Substitutions in a nanobody directed at a hexapeptide transferase

The target was a hexapeptide transferase from Pseudomonadota, possibly one domain of the full protein. Residues of both chains are numbered sequentially along the sequences shown.

Target sequence: MPVLHGDEHIRRLREEENYQDAFVAIGSNRLREKLAGKAVSQGYRLVNAISPLAVISPSVRLGGGIAIMAGATINADSAIGDLAIINTGATVDHDCRIGRAVHIAPQCGLAGNVTVGDGSMLGIGCKVIPEQSIGNNVVLGAGSVVIASIPDGVTAVGVPARIIRQ

Starting nanobody, the first parent sequence: EVQLLESGGGLVQPGGSLRLSCAASGRSISFYNMAWFRQAPGKERELVSEILLAGLKLYADSVKGRFTISRDNSKNTLYLQMNSLKPEDTAVYYCNALLLRASGDDDYWGQGTLVTVSS

The predicted pose of the binder on its target:
Amino acid sequence: MPVLHGDEHIRRLREEENYQDAFVAIGSNRLREKLAGKAVSQGYRLVNAISPLAVISPSVRLGGGIAIMAGATINADSAIGDLAIINTGATVDHDCRIGRAVHIAPQCGLAGNVTVGDGSMLGIGCKVIPEQSIGNNVVLGAGSVVIASIPDGVTAVGVPARIIRQ
Amino acid sequence: EVQLLESGGGLVQPGGSLRLSCAASGRSISFYNMAWFRQAPGKERELVSEILLAGLKLYADSVKGRFTISRDNSKNTLYLQMNSLKPEDTAVYYCNALLLRASGDDDYWGQGTLVTVSS
Repeated sequence: MPVLHGDEHIRRLREEENYQDAFVAIGSNRLREKLAGKAVSQGYRLVNAISPLAVISPSVRLGGGIAIMAGATINADSAIGDLAIINTGATVDHDCRIGRAVHIAPQCGLAGNVTVGDGSMLGIGCKVIPEQSIGNNVVLGAGSVVIASIPDGVTAVGVPARIIRQ
Repeated sequence: EVQLLESGGGLVQPGGSLRLSCAASGRSISFYNMAWFRQAPGKERELVSEILLAGLKLYADSVKGRFTISRDNSKNTLYLQMNSLKPEDTAVYYCNALLLRASGDDDYWGQGTLVTVSS
């Protein structure tokens, strides 16, 4: 995963928004959270970047500073934490809880009542069956299929997903 | 649609404390990123602190460690606890509510409350 540096990821929206707004567009979850703090310390207000081609149920609770890309679908009563990314074509079904600074990569599919802990990264195309909990700071490899809950701080891959690093 | 009314400003000596309140009506603050701004005489309005919808609290460097933002959704009220106040904190403090959209057209401001820090 590339790590992008410095203020180039702080987008200024002043002319469009009547004051200094910023969106932090970086894939690294830890760096994104640090840059959000830096943007506010420099006087920028954090905003969302939500595609008009995303489908979001009216009952969804959205955090601040989030990105929701084209084709993403978020169903009823789910909650999306601050600084989360719900990437292209990902689906988050009903009653999910997505933590702070989580990245749900393109084409992921989360079934109902899934919890994803803060800072976790779900690689492209991951699938999670209902009612599973993915802990904080978890990395799921691309295409992984989660059929049991995953503890904090691990890397898991495969079908079914298995822990490969603790 | 949301109306914001700040209170709690006043005259205080350096090193003192004040708690600002922003009472909201018309709509729940649970729908907004809430923030405090301030404007000192002769200066541009600046962001002091914001609390994001899911609870992340962020601060300008000049107030970090001294100010604490919080909200109570059941009382529909935003707070700013200001400790260790300095003369440079003298300003009119404004409450701001931003409804999160792809474009930020729906923000709302209170009328402000004056904080004066002087001997």

The structures were predicted, and the verdicts on binding were computed from those predicted interfaces; nothing here was measured.

Round 1. The first substitutions were N96Y and R101H, both in CDR3. Together they are expected to reduce affinity, so the parent sequence was retained. In the parent, binder N96 hydrogen-bonded to target R45, whereas R101 had no lasting contact with the target. Neither new side chain could be placed reliably by the model. Tyrosine lacks the amide of asparagine and is much bulkier, which may have cost the bond to R45, but the pair was not separated.

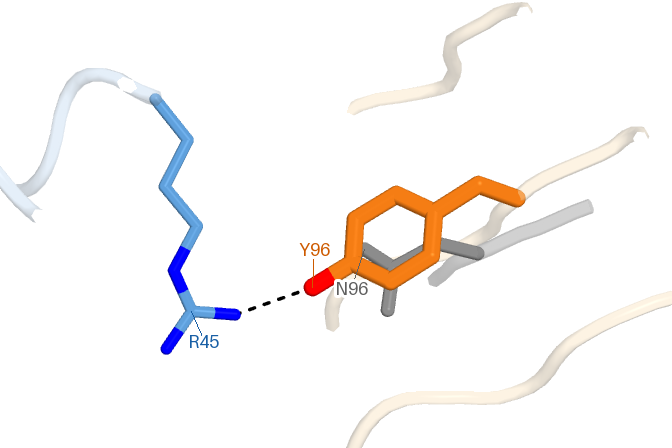
Close-up of N96Y beside target residue R45, with the old side chain in gray, the new one in orange and the target in blue. These views use one predicted model apiece and draw its polar contacts as dashes; the text follows the consensus of the predictions, so the two can differ.

Round 2. Two CDR3 leucines were replaced, by L98S and L100D. Predicted affinity decreased, and the parent sequence stood. L98 had lain against target R45 and L100 against target N48. No dependable placement was obtained for S98 or D100. Both replacements are short and polar, so a likely reason is that two greasy contacts were given up at once; the share of each cannot be told.

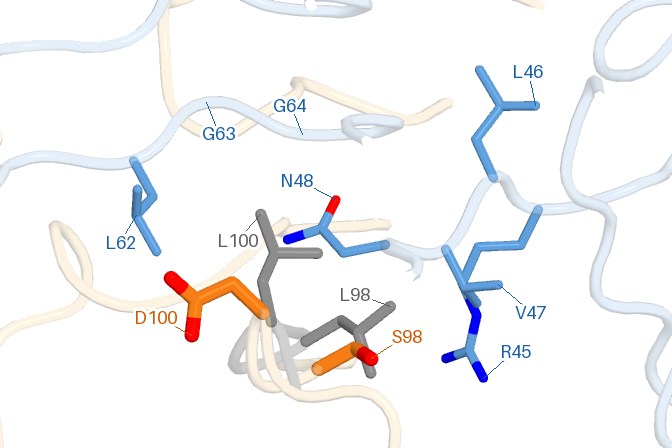
Close-up of L98S and L100D, with target residues R45, L46, V47, N48, L62, G63 and G64.

Round 3. L52Q in CDR2 was combined with R101M in CDR3. This pair is expected to reduce affinity greatly, and it was not carried forward. L52 had packed against target G64 and D82, while R101 again had no steady partner. The model did not settle on a position for either new residue. Glutamine is close to leucine in size but polar, and its amide may have been poorly matched to this site. The contribution of M101 remains unknown.

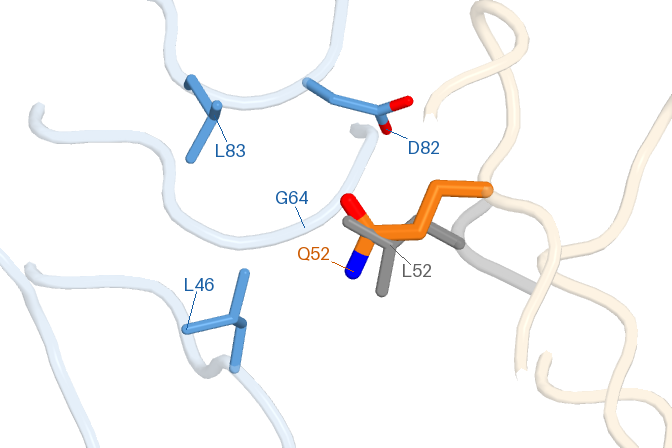
Close-up of L52Q, with target residues L46, G64, D82 and L83.

Round 4. L56V, in CDR2, was tested alone. Predicted affinity decreased, and L56 was kept. That leucine touched target D82, L83 and R100 with its side chain, while its backbone hydrogen-bonded to D82. The contacts of V56 could not be read with confidence. Valine is just as greasy but shorter, so it probably filled the space beside L83 less completely.

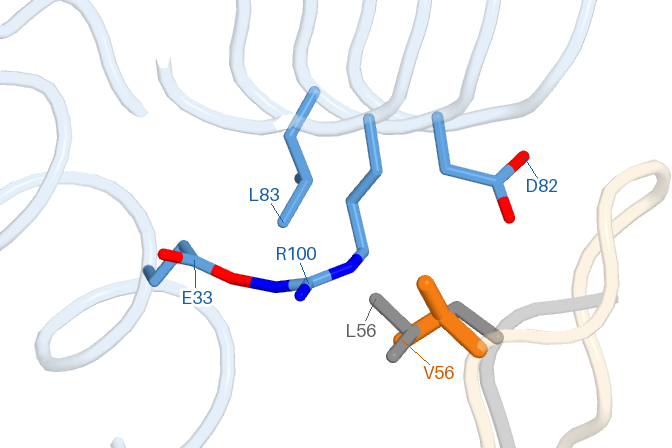
Close-up of L56V, with target residues E33, D82, L83 and R100.

Round 5. L98P was also a single substitution, in CDR3. It is expected to reduce affinity, leaving the parent sequence unchanged. L98 had rested on target R45; for P98 the prediction offered no reliable contacts. Proline is smaller than leucine and stiffens the chain, and either property could have disturbed this contact.

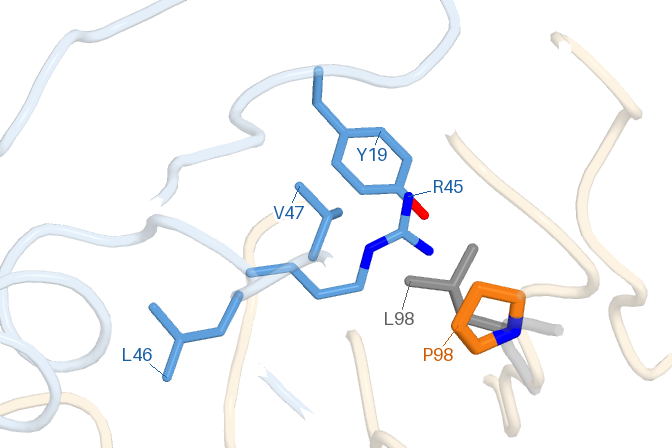
Close-up of L98P, with target residues Y19, R45, L46 and V47.

Round 6. L56V was tried again, now alongside L58V, also in CDR2. Predicted affinity decreased sharply, and both leucines stayed. L56 had its contacts with target D82, L83 and R100, and L58 packed against target V40 and L46. Neither valine was placed with confidence. L56V alone had brought a smaller, though plain, loss, so shortening L58 as well probably added to the damage, perhaps by thinning the greasy contact with V40 and L46.

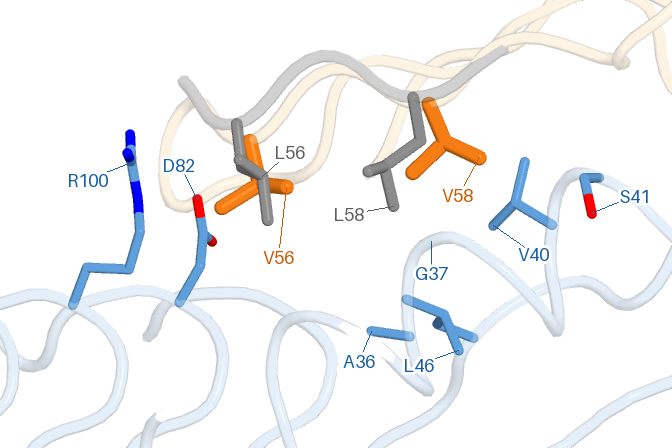
Close-up of L56V and L58V laid onto the earlier design's pose, with target residues A36, G37, V40, S41, L46, D82 and R100.

Round 7. A35D in CDR1 was paired with A54N in CDR2. The pair is expected to reduce affinity greatly, and the parent sequence was kept. A35 had only a marginal contact with target R45. A54 packed against target G81, and its backbone hydrogen-bonded to target D82. Neither new residue had a trustworthy position. The larger, polar asparagine may not have suited the close contact at G81, but the effect of D35 was not isolated.

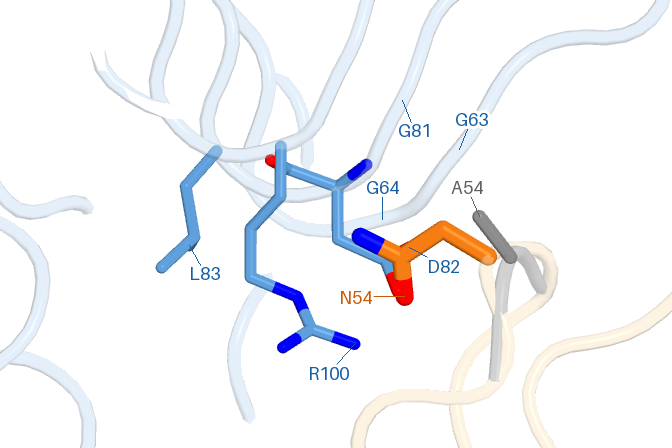
Close-up of A54N laid onto the earlier design's pose, with target residues G63, G64, G81, D82 and L83, and R100.

Round 8. F31D in CDR1 and L52G in CDR2 were introduced together. Predicted affinity increased, and this became the parent sequence. F31 had held no steady contact; D31 just reached target R61, whose opposite charge may have helped. G52 gave up most of the leucine's packing and only grazed target D82. The whole pose also shifted: binder N33 now hydrogen-bonded to the backbone of target L62 and packed on G63, and L53 gained R61, while L100 lost N48. The pair cannot be divided into separate effects.

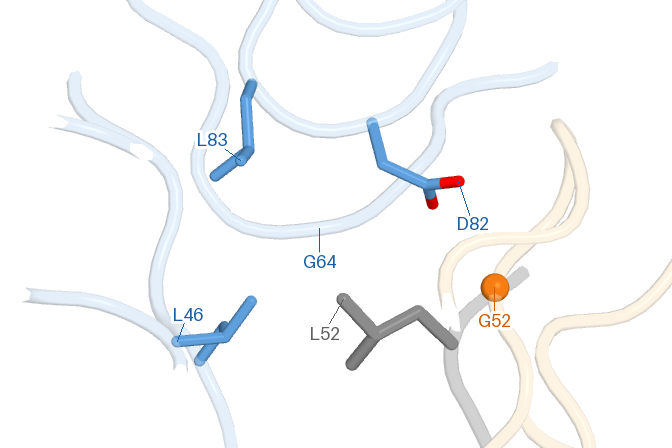
Close-up of L52G, with target residues L46, G64, D82 and L83.

Round 9. K57T in CDR2 accompanied L100R in CDR3. Predicted affinity increased greatly, and both substitutions were carried forward. Position 57 had no steady contact before or after. In the shifted pose, L100 packed on target L62 and shared a backbone-to-backbone hydrogen bond with it. R100 kept both, extended its packing to G63 and G64, and added a side-chain hydrogen bond to the backbone of L46. Its length and polarity probably made this possible, despite a like charge near target R45. Whether T57 contributed was not tested.

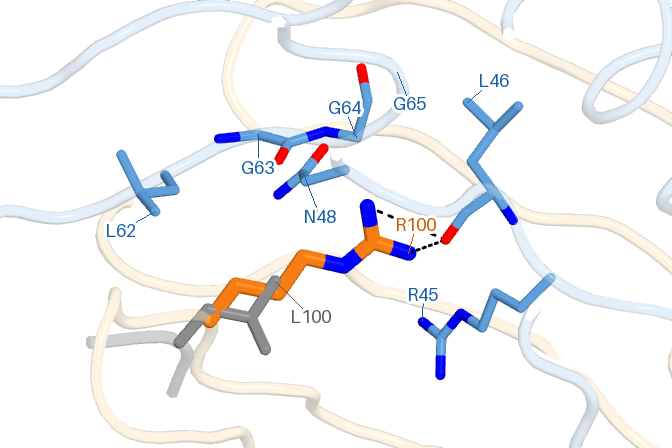
Close-up of L100R, with target residues R45, L46, N48, L62, G63, G64 and G65.

Round 10. Y59L in CDR2 was joined to R100S in CDR3. A large drop in affinity is expected, so Y59 and R100 were retained. L59 made the same faint contacts with target V40 and S41 as the tyrosine had. S100 preserved the backbone pairing and packing with L62, but lost the bond to L46 and the contacts with G63 and G64. Serine is probably too short to replace them, though the part played by L59 is open.

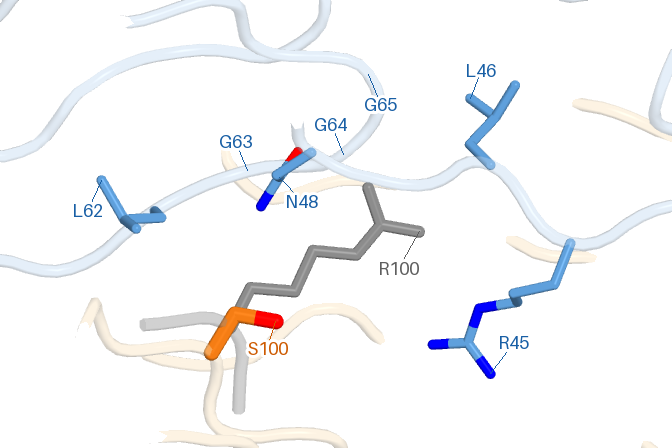
Close-up of R100S, with target residues R45, L46, N48, L62, G63, G64 and G65.

Round 11. E50P was made alone in CDR2. Predicted affinity increased, and P50 entered the parent sequence. E50 had formed a salt bridge with target R45; P50 packed on target V40 instead. Binder D107 now formed the salt bridge with R45, and R100 no longer sat close to that like charge. L58 exchanged L46 for G37, and N33 lost its backbone hydrogen bond to R45. A plausible reading is that the greasy proline suited V40 while D107 still answered the charge of R45.

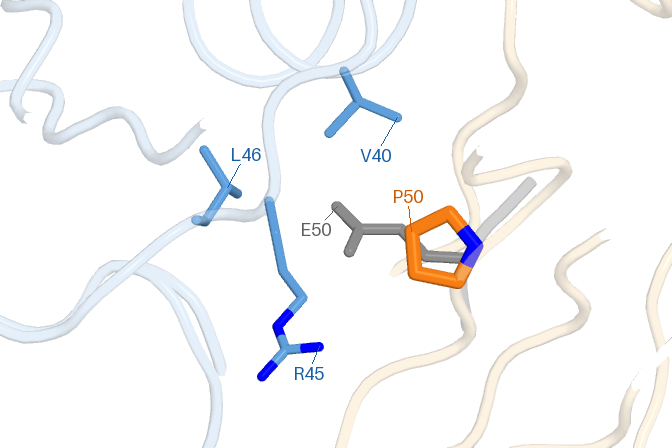
Close-up of E50P, with target residues V40, R45 and L46.

Round 12. L58Y followed in CDR2. This substitution is expected to reduce affinity, and L58 was kept. The result is not explained by the contacts: Y58 still packed on target A36, G37 and V40, as the leucine had, and even gained a hydrogen bond to the backbone of target E33. Tyrosine's extra bulk and polarity may have carried a cost that the contacts do not show.

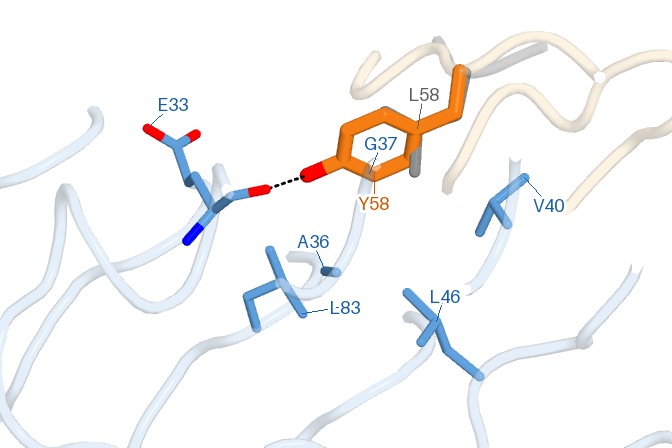
Close-up of L58Y, with target residues E33, A36, G37, V40, L46 and L83.

Round 13. N33P in CDR1 was combined with R101Y in CDR3. Predicted affinity decreased greatly, and neither was adopted. N33 had hydrogen-bonded to the backbone of target L62 and packed on G63; R101 had only slight contacts with P58, V60, R61 and L62. Both replacements lacked a reliable position. Proline's side chain cannot form a hydrogen bond, which probably accounts for some of the loss, but Y101 was not tested separately.

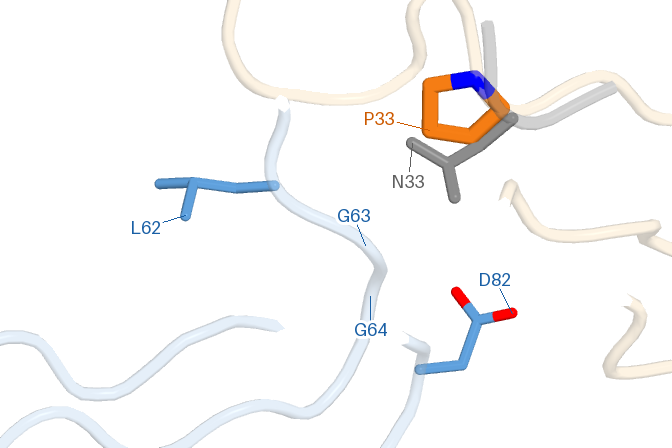
Close-up of N33P, with target residues L62, G63, G64 and D82.

Round 14. L53I, in CDR2, changed only the shape of a greasy side chain. It is nevertheless expected to reduce affinity, and L53 remained. I53 still packed on target R61, L62 and G63. What disappeared were the backbone hydrogen bonds to target D82 from positions 53, 54 and 56, while A54 gained a contact with G99. Isoleucine's branching close to the backbone may have unsettled this stretch of the loop.

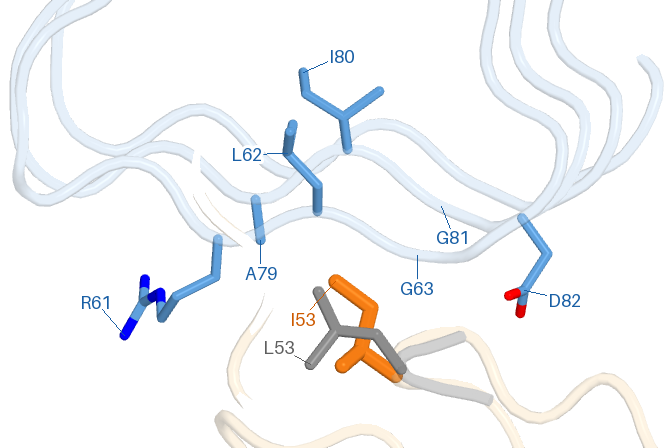
Close-up of L53I, with target residues R61, L62, G63, A79, I80, G81 and D82.

Round 15. R100L restored the starting residue in CDR3, this time by itself. Predicted affinity decreased, and R100 was kept. The backbone pairing and packing with target L62 survived, but the hydrogen bond to the backbone of L46 and the contact with G64 were lost. Leucine has no polar group with which to replace that bond, the likeliest reason for the decline.

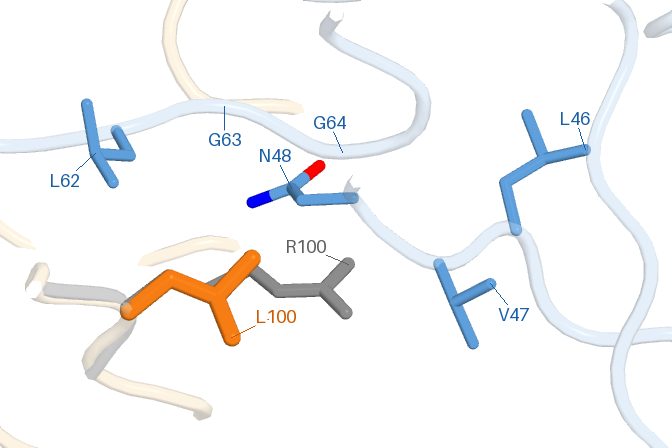
Close-up of R100L, with target residues L46, V47, N48, L62, G63 and G64.

Round 16. D31E in CDR1 was coupled with G55P in CDR2. A large reduction in affinity is expected, and the parent sequence was unchanged. D31 had packed on target R61, which E31 scarcely reached. G55 had lightly touched D82 and R100; P55 touched nothing steadily, and neighboring A54 lost its packing on G81 and R100 and its backbone bond to D82. Rigid proline may have disturbed the loop, though the two effects were not separated.

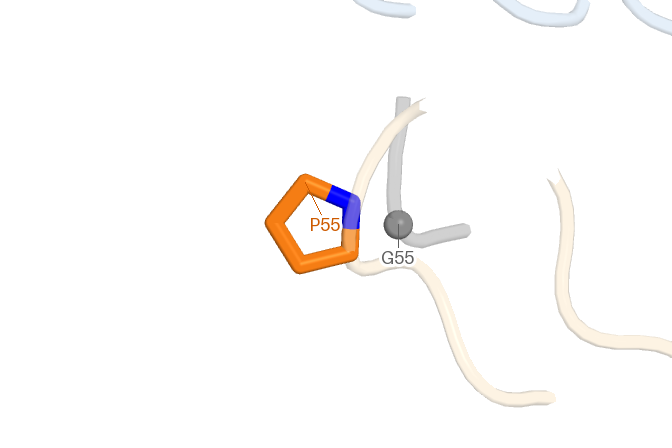
Close-up of G55P, where no target residue is close enough to be drawn.

The best design overall was therefore the parent sequence established in round 11, carrying F31D, E50P, L52G, K57T and L100R. Its predicted affinity is much higher than that of the starting nanobody.

Final sequence: EVQLLESGGGLVQPGGSLRLSCAASGRSISDYNMAWFRQAPGKERELVSPIGLAGLTLYADSVKGRFTISRDNSKNTLYLQMNSLKPEDTAVYYCNALLRRASGDDDYWGQGTLVTVSS

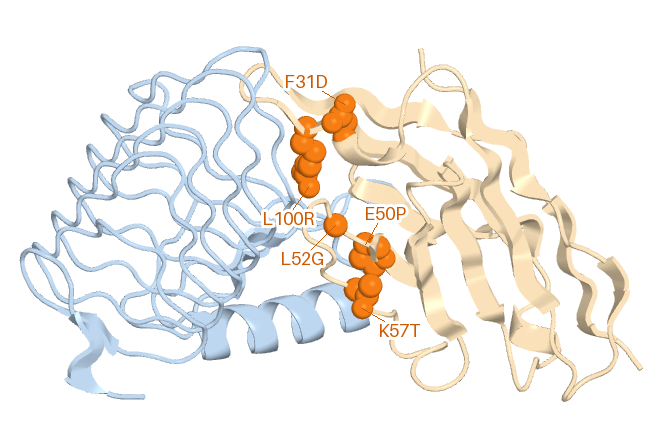
The whole final complex, with the target in pale blue, the binder in pale orange and the side chains that differ from the start as orange spheres.

What this target wants from a binder

The predictions favor a CDR2 that is greasy and closely fitted. Leucine was preferred at 53, 56 and 58, facing target R61 to G63, D82 to R100, and A36 to V40 respectively; isoleucine at 53, valine at 56 and tyrosine at 58 all fared worse. Proline at 50 suited V40. Small residues appear to serve best at 54 and 55, where the loop meets G81 and D82, although their replacements were tested only in pairs. Glycine at 52 was accepted within a successful pair, whereas glutamine there belonged to a poor one.

In CDR3, the clearest preference is for a long, hydrogen-bonding arginine at 100, reaching the backbone of L46; leucine alone was worse, and serine was worse in a pair. An acidic residue at 107 answers the charge of R45. In CDR1, asparagine at 33 bonds to the backbone of L62, and aspartate at 31 faces R61, though the evidence for both comes from paired substitutions. The predictions advise against shortening the CDR2 leucines, placing proline at 98, or giving up the polar reach of position 100. They also show that a gained hydrogen bond, as at Y58, does not guarantee a better design.